Q: This site on a gammaproteobacterial outer membrane protein mixes greasy and aromatic side chains with charged loops. How does a nanobody cover the nonpolar surface without stranding a charge away from water?

The target: MKKLFAAAIFLSVIPNAYALSHGDTATLKEGTFNCKKLTDFYEMISYIQDKDQQGMMGLITSGKCRLLKESMTVEIQNVDDKGFVFFITPGGHGGWSATQFFKE

The starting nanobody: QVQLQESGGGLVQAGGSLRLSCAKSGRNFLTVEMGWFRQAPGKEREFVAAINWIRDSTNYADSVKGRFTILRDKGMNTAYLQMNSLEPEDTAVYYCAAELIDLRRRTAEFFWGQGTQVTVSS

The predicted pose of the binder on its target:
């Protein structure tokens, strides 16, 4: 297997659907989740993909992730090339989400 | 442990349509992006289309815009490539490719399908 070649597969593809940048103020949609660590967010997404309700609830009840009951405005700190977003709340707390979870 | 199961290829006359599918199997991988590349005889493999699950976005090569549509199912395990208005120049082996995150190693990895032949006769 040629991991180096495979890692370059999508690098030449430039998305143009929705752009969030460092320093932007953006609003997370009600009904979406965010997590304290990127790895917690990875686990949450995989539980959703696998329809693993217990895994999802475990992340919520442990406080690693939360489900937003109302929209929340935050400051964008970083958007990676895959679409994962690190943000800061007005209270100064960091969190991880995805570009699709933000209002346009 | 990860497999990309491809289907939907075949022989079709110019102007016709085909739908390719690519299904990821295997646990402990998060799907970031899936797409297709194609390789005609004697040519380099070239990008066709991709769909990103994290951004919920699509991208297309200029040569297929307006004719091909990439879609995903809600379960996040399968992508589809609807190919309309096929031309003889679309004849190629089409390879599904996926960017997955290995949840145990916490690294992004890329996987190729085995390829499916699409032949467009004039």
């Amino acid at each position: 297997m040629k991991k180096l070649f495979a890692a370059a597969i999508f690098l030449s593809v430039i998305p143009n659907a929705y752009a969030l940048s460092h320093g932007d103020t953006a609003t997370l949609k009600e009904g979406t989740f965010n997590c304290k660590k990127l790895t917690d967010f990875y686990e949450m997404i995989s539980y959703i993909q696998d329809k693993d309700q217990q895994g999802m609830m475990g992340l919520i009840t442990s406080g690693k992730c939360r489900l937003l009951k109302e929209s929340m405005t935050v400051e964008i700190q970083n958007v990676d090339d895959k679409g994962f977003v690190f943000f800061i709340t007005p209270g100064g707390h960091g969190g991880w989400s995805a570009t699709q979870f933000f209002k346009e | 442990q990860v497999q990309l199961q491809e289907s939907g290829g075949g022989l079709v006359q110019a102007g016709g349509s085909l739908r390719l599918s690519c299904a990821k199997s295997g646990r402990n991988f998060l799907t970031v992006e899936m797409g297709w590349f194609r390789q005609a005889p004697g040519k380099e493999r070239e990008f066709v289309a991709a769909i990103n699950w994290i951004r919920d976005s699509t991208n297309y090569a200029d040569s297929v815009k307006g004719r091909f549509t990439i879609l995903r199912d809600k379960g996040m395990n399968t992508a589809y490539l609807q190919m309309n208005s096929l031309e003889p120049e679309d004849t190629a082996v089409y390879y599904c490719a996926a960017e997955l995150i290995d949840l145990r190693r916490r690294t992004a990895e890329f996987f190729w399908g085995q390829g499916t032949q699409v032949t467009v006769s004039s």

A: It begins with its framework against the target helix bearing I9 and F10, CDR1 and CDR3 near target Y42, and CDR2 around target K82 to F84. Numbering is sequential along each chain, not by an antibody scheme. Structures and binding effects alike are computed by a model, not measured.

Q: Is a candidate with binder substitutions R55→G and F110→L better, worse or a tie?

A: R55 hydrogen-bonds to the target's D81 backbone and rests on G83, while F110 covers target A6, A7 and F10. The prediction is far worse. No reliable pose emerges; both side chains shrink, but their effects can't be separated.

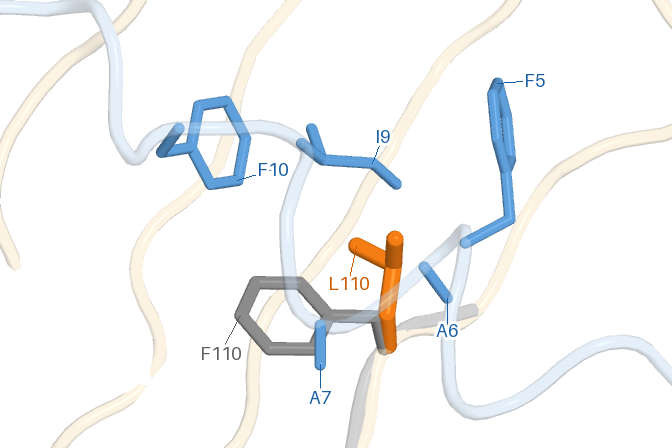
F110→L laid onto the earlier pose, with the old side chain gray, the new one orange and target residues, including A6, A7 and F10, blue. Dashes in these pictures mark polar contacts in a single prediction; the discussion ignores those that don't recur across predictions.

Q: How does V32→G with R105→Y stack up against the starting design?

A: V32 lies against target K82, and R105 has no lasting contact. It falls far behind in predicted binding. The nanobody sits differently, with G32 grazing target Q49 and Y105 still unengaged. Losing valine's support may matter, though neither substitution is isolated.

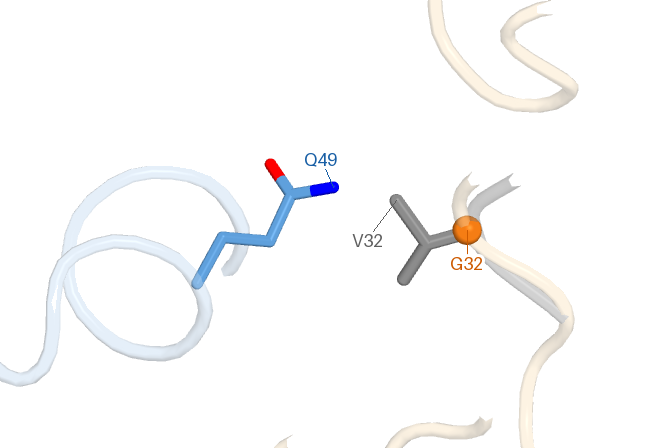
V32→G near target Q49, with the old binder laid onto the new pose.

Q: What happens to binding with I54→P?

A: I54 nestles among target K82, G83, F84 and A98, and its backbone hydrogen-bonds to Q100. Predicted binding gets much weaker. Yet proline keeps those contacts, and although binder I101 loses target F84, others appear, including a salt bridge from binder K24 to target D50. The contacts don't explain the drop.

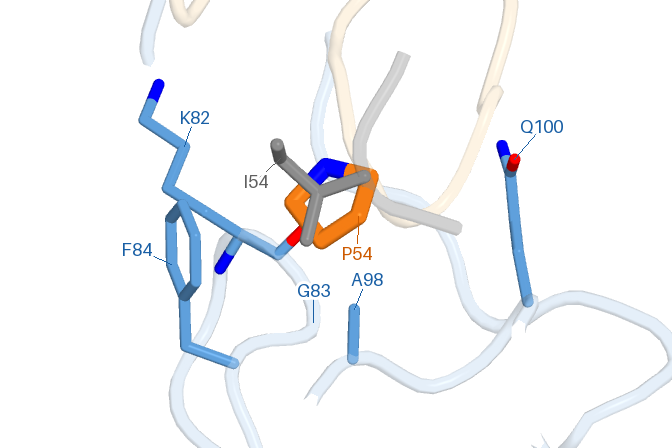
I54→P among target K82, G83, F84, A98 and Q100.

Q: Does A108→P make it bind better?

A: A108 only brushes target K82. Predicted binding stays about the same. Proline sits more fully against that lysine, apparently to little benefit, and isn't kept.

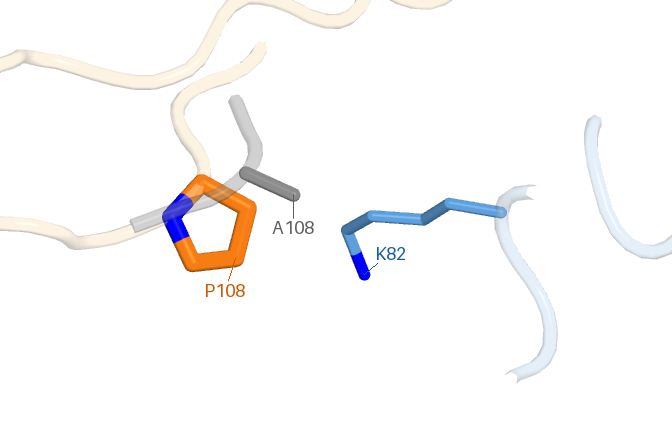
A108→P beside target K82.

Q: Better, worse or a tie for G35→L with N52→R?

A: G35 skims target F10, and N52 hydrogen-bonds to the target's K82 backbone. Far worse, by prediction. The pose shifts, neither new residue holds a contact, and binder E33 and A50 lose target F10 while binder F37 loses target I9. Added bulk at either position may disturb the fit.

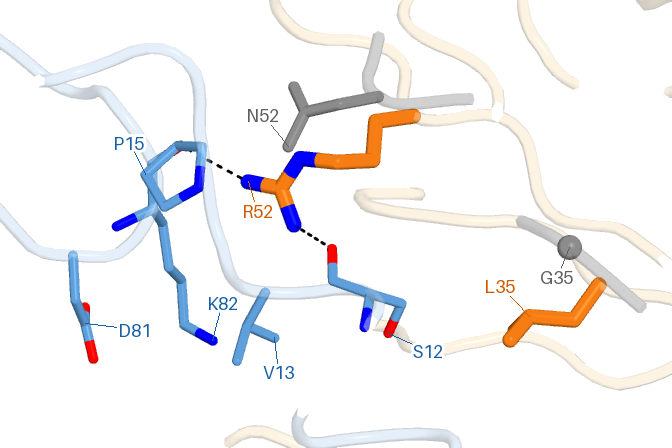
N52→R and G35→L with target S12, V13, P15, D81 and K82.

Q: Where does L30→A with E99→K stand against the best design so far?

A: L30 leans on target Y42 and I45, and E99 forms a salt bridge with target K82. It is predicted to be far behind, with no dependable pose. Trimming a hydrophobic contact and putting like charges together could each hurt.

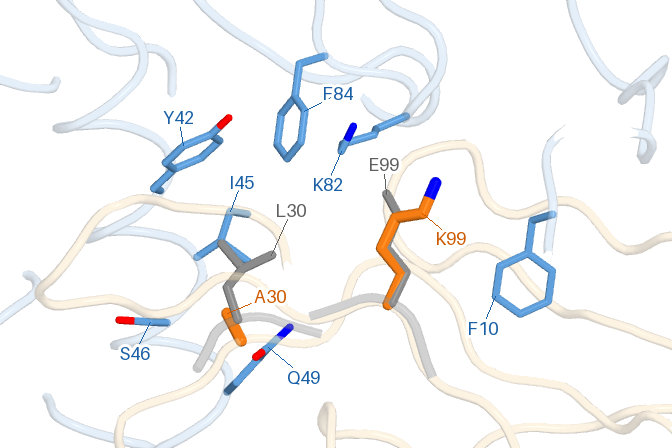
L30→A and E99→K laid onto the earlier pose, near target Y42, I45 and K82.

Q: What if we go with I54→E?

A: This is the isoleucine lodged against target K82, G83, F84 and A98. Modelled binding weakens sharply, and no clear placement is found. Despite the nearby lysine, glutamate probably pays too much to shed water in a largely nonpolar niche.

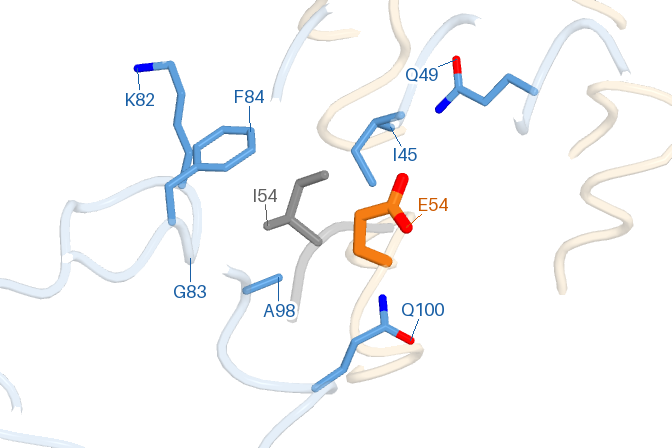
I54→E laid onto the earlier pose, near target K82, G83, F84 and A98.

Q: Do D56→Y and R106→Y improve binding?

A: D56 touches target Q100, and R106 touches target T39. No, the pair is predicted to bind far worse. In a different pose, Y56 meets target K82, while Y106 hydrogen-bonds to the target's G31 backbone and contacts its F33, I48 and L67. These contacts seem a poor replacement for the original arrangement.

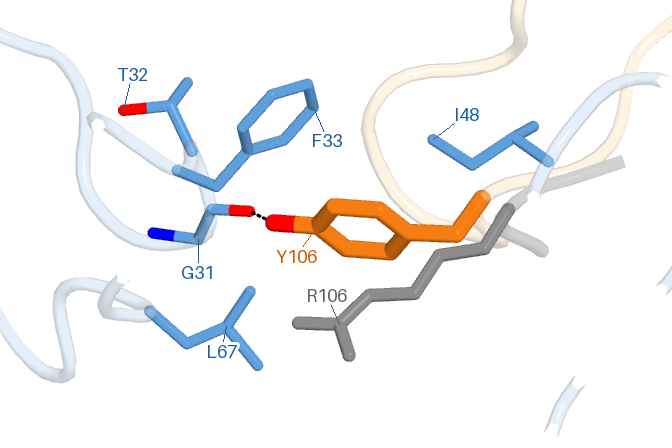
R106→Y near target G31, F33, I48 and L67, with the old binder laid onto the new pose.

Q: How would you tag E99→L with F110→I: better, worse or tie?

A: E99 pairs with target K82, and F110 lies over target A6, A7 and F10. Far worse, the prediction says, and the pose is uncertain. Leucine cannot form the salt bridge, a plausible cause that this pair alone can't establish.

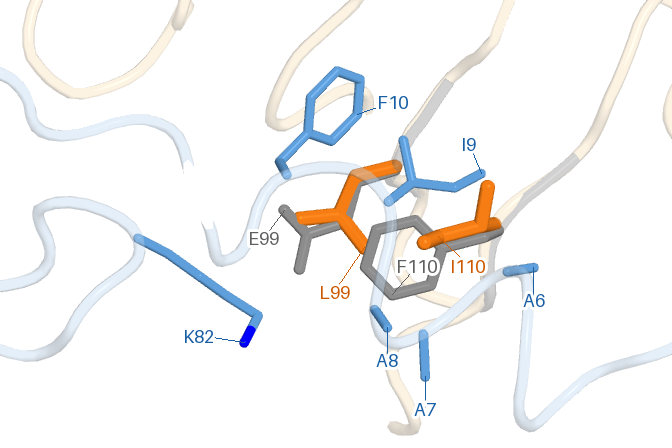
F110→I and E99→L laid onto the earlier pose, near target A6, A7, F10 and K82.

Q: How does G35→Q with I54→P compare with the best design so far?

A: G35 just reaches target F10, and I54 occupies the niche by target F84. It trails far behind in predicted binding, without a trustworthy pose. The proline is already damaging alone, so glutamine's part is unknown.

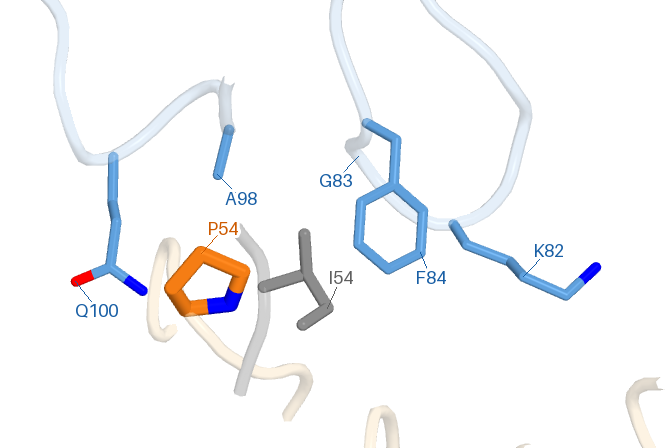
I54→P laid onto the earlier pose, near target K82, F84 and Q100.

Q: What does A97→V do to binding?

A: A97 makes glancing contact with target F10. Computed binding is roughly unchanged. Valine's extra carbons settle against the ring but seem to add little, so the starting design stays.

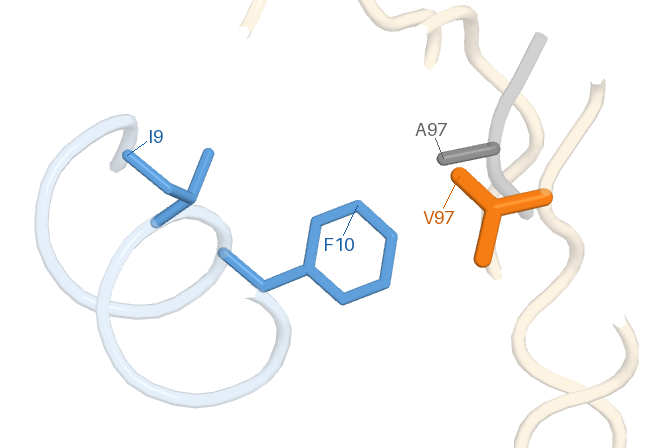
A97→V beside target I9 and F10.

Q: Does E99→R on its own help?

A: E99 supplies the negative partner for target K82. No, predicted binding is far worse. The nanobody adopts another pose, where R99 merely grazes target Q49. Replacing attraction with repulsion is the likely cause, and loss of the salt bridge also fits the lysine and leucine candidates.

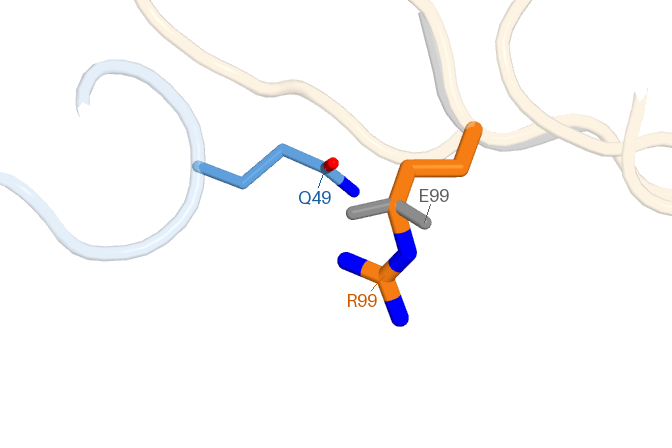
E99→R near target Q49, with the old binder laid onto the new pose.

Q: Is T31→I better, worse or a tie?

A: T31 hydrogen-bonds through its backbone to target Q49. The prediction is better. Isoleucine keeps that bond and also lies against Q49, probably because a larger nonpolar side chain suits glutamine's carbon stem. Binder L30 gains target S46, and binder N77 bonds to the Q49 backbone. This becomes the best design so far, and I31 carries forward.

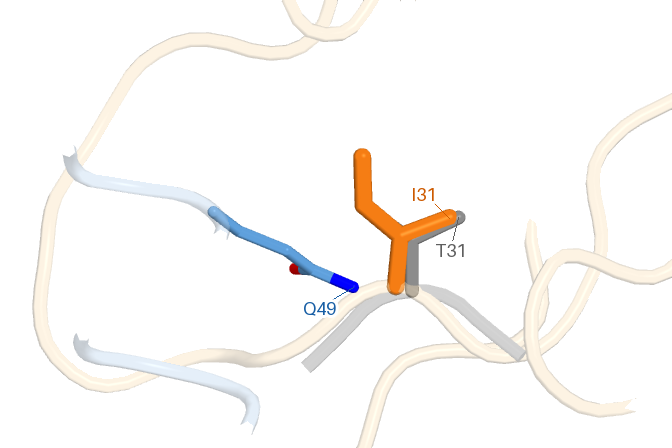
T31→I beside target Q49.

Q: How does adding I54→V and N59→W stack up against that design?

A: There, I54 contacts target K82, G83, F84 and A98 and bonds to Q100, while N59 has no stable partner. The candidate is predicted to fall far behind. The pose shifts: W59 reaches target V13, but V54 loses target A98 and Q100, and binder N52 and N77 lose their hydrogen bonds. Valine may underfill the niche, or tryptophan may displace the loop.

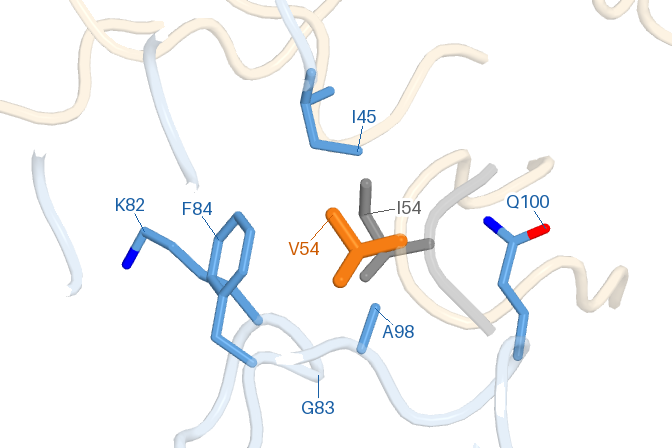
I54→V with target K82, G83, F84, A98 and Q100.

Q: What happens with F29→S?

A: F29 only skirts target S46 and Q49. Predicted binding gets much weaker, with no convincing pose. Such slight contacts don't account for that; the ring may support CDR1's own shape.

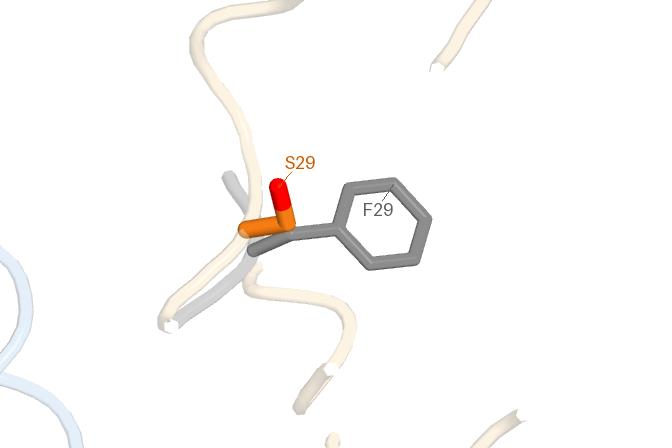
F29→S laid onto the earlier pose, with no target residue close enough to draw.

Q: Does R55→L strengthen binding?

A: R55 bonds to the target's D81 backbone and lies along K82 and G83. No, it is expected to bind far worse, and its placement is unresolved. Leucine's side chain cannot donate a hydrogen bond, which suggests arginine's polar tip matters, consistent with the earlier glycine candidate.

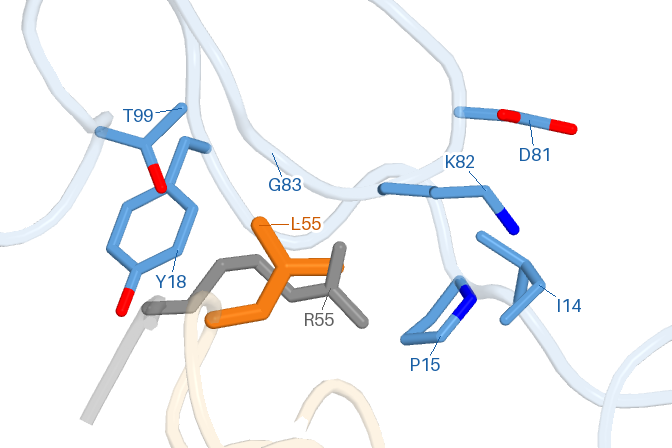
R55→L with target residues including D81, K82 and G83.

Q: Which is it for E33→Q: better, worse or tie?

A: E33 rests against target F10. A predicted tie. Glutamine keeps that contact, suggesting the charge is dispensable. Elsewhere, binder N59 gains a bond to the target's V13 backbone while binder I54 loses target A98, among other exchanges. E33 stays.

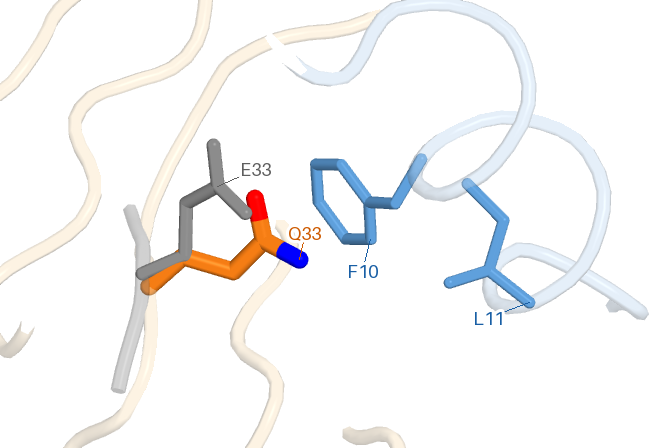
E33→Q beside target F10 and L11.

Q: How does W53→F with F110→I fare against the best design so far?

A: W53 bonds through its backbone to target Q100, and F110 here rests on target A6. It comes out ahead in predicted binding, and both substitutions are kept. F53 retains the bond and I110 contacts target K3 and F10, though binder N77 loses its bond to target Q49 and binder E99 loses target F10. Isoleucine may fit this helix better, but neither substitution earns the credit alone. Its presence here does point to E99→L as the likelier problem in their earlier pairing.

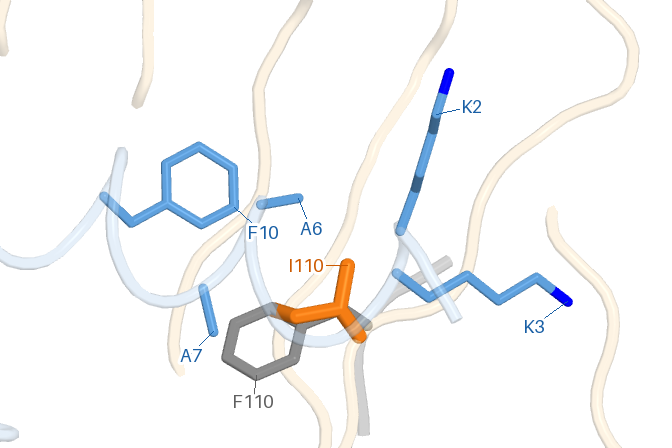
F110→I with target K2, K3, A6, A7 and F10.

Q: Which design is best overall?

A: The one carrying T31→I, W53→F and F110→I, which has a confidently modelled interface and is predicted to bind far better than the start.

Its sequence: QVQLQESGGGLVQAGGSLRLSCAKSGRNFLIVEMGWFRQAPGKEREFVAAINFIRDSTNYADSVKGRFTILRDKGMNTAYLQMNSLEPEDTAVYYCAAELIDLRRRTAEIFWGQGTQVTVSS

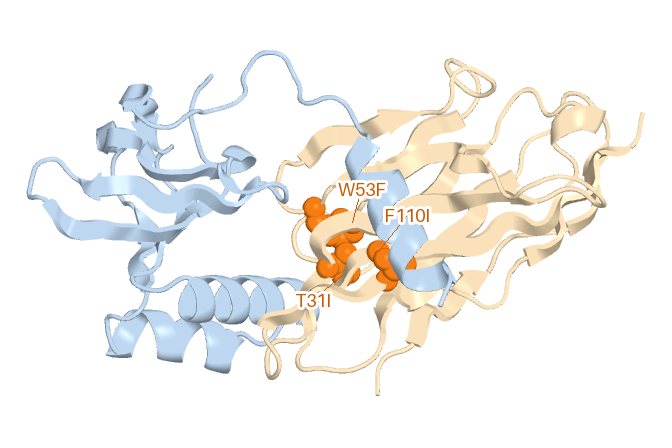
The whole final complex, with the target pale blue, the binder pale orange and the side chains changed from the start as orange spheres.

Q: So what does this target want from a binder?

A: The predictions favor a close fit around target K82 and its neighbors. That means a negative charge at binder 99 for the salt bridge, isoleucine at 54 against target G83, F84 and A98, and arginine at 55 to reach the target's D81 backbone.

Along the target helix from Y42 to Q49, they favor nonpolar side chains. Binder I31 has the clearest support, with L30, I101 and L103 also covering that surface. Target I9 and F10 lie against binder F37 and its neighbors. Isoleucine at binder 110 and phenylalanine at 53 are favored as a pair, while positions 33, 97 and 108 accept the modest changes tried without gain.

The predictions argue against reversing the charge at binder 99, putting proline or glutamate at 54, trading R55 for leucine, or replacing the F29 ring with serine, even though it hardly meets the target. They also disfavor bulky additions that win new contacts at the expense of the existing pose.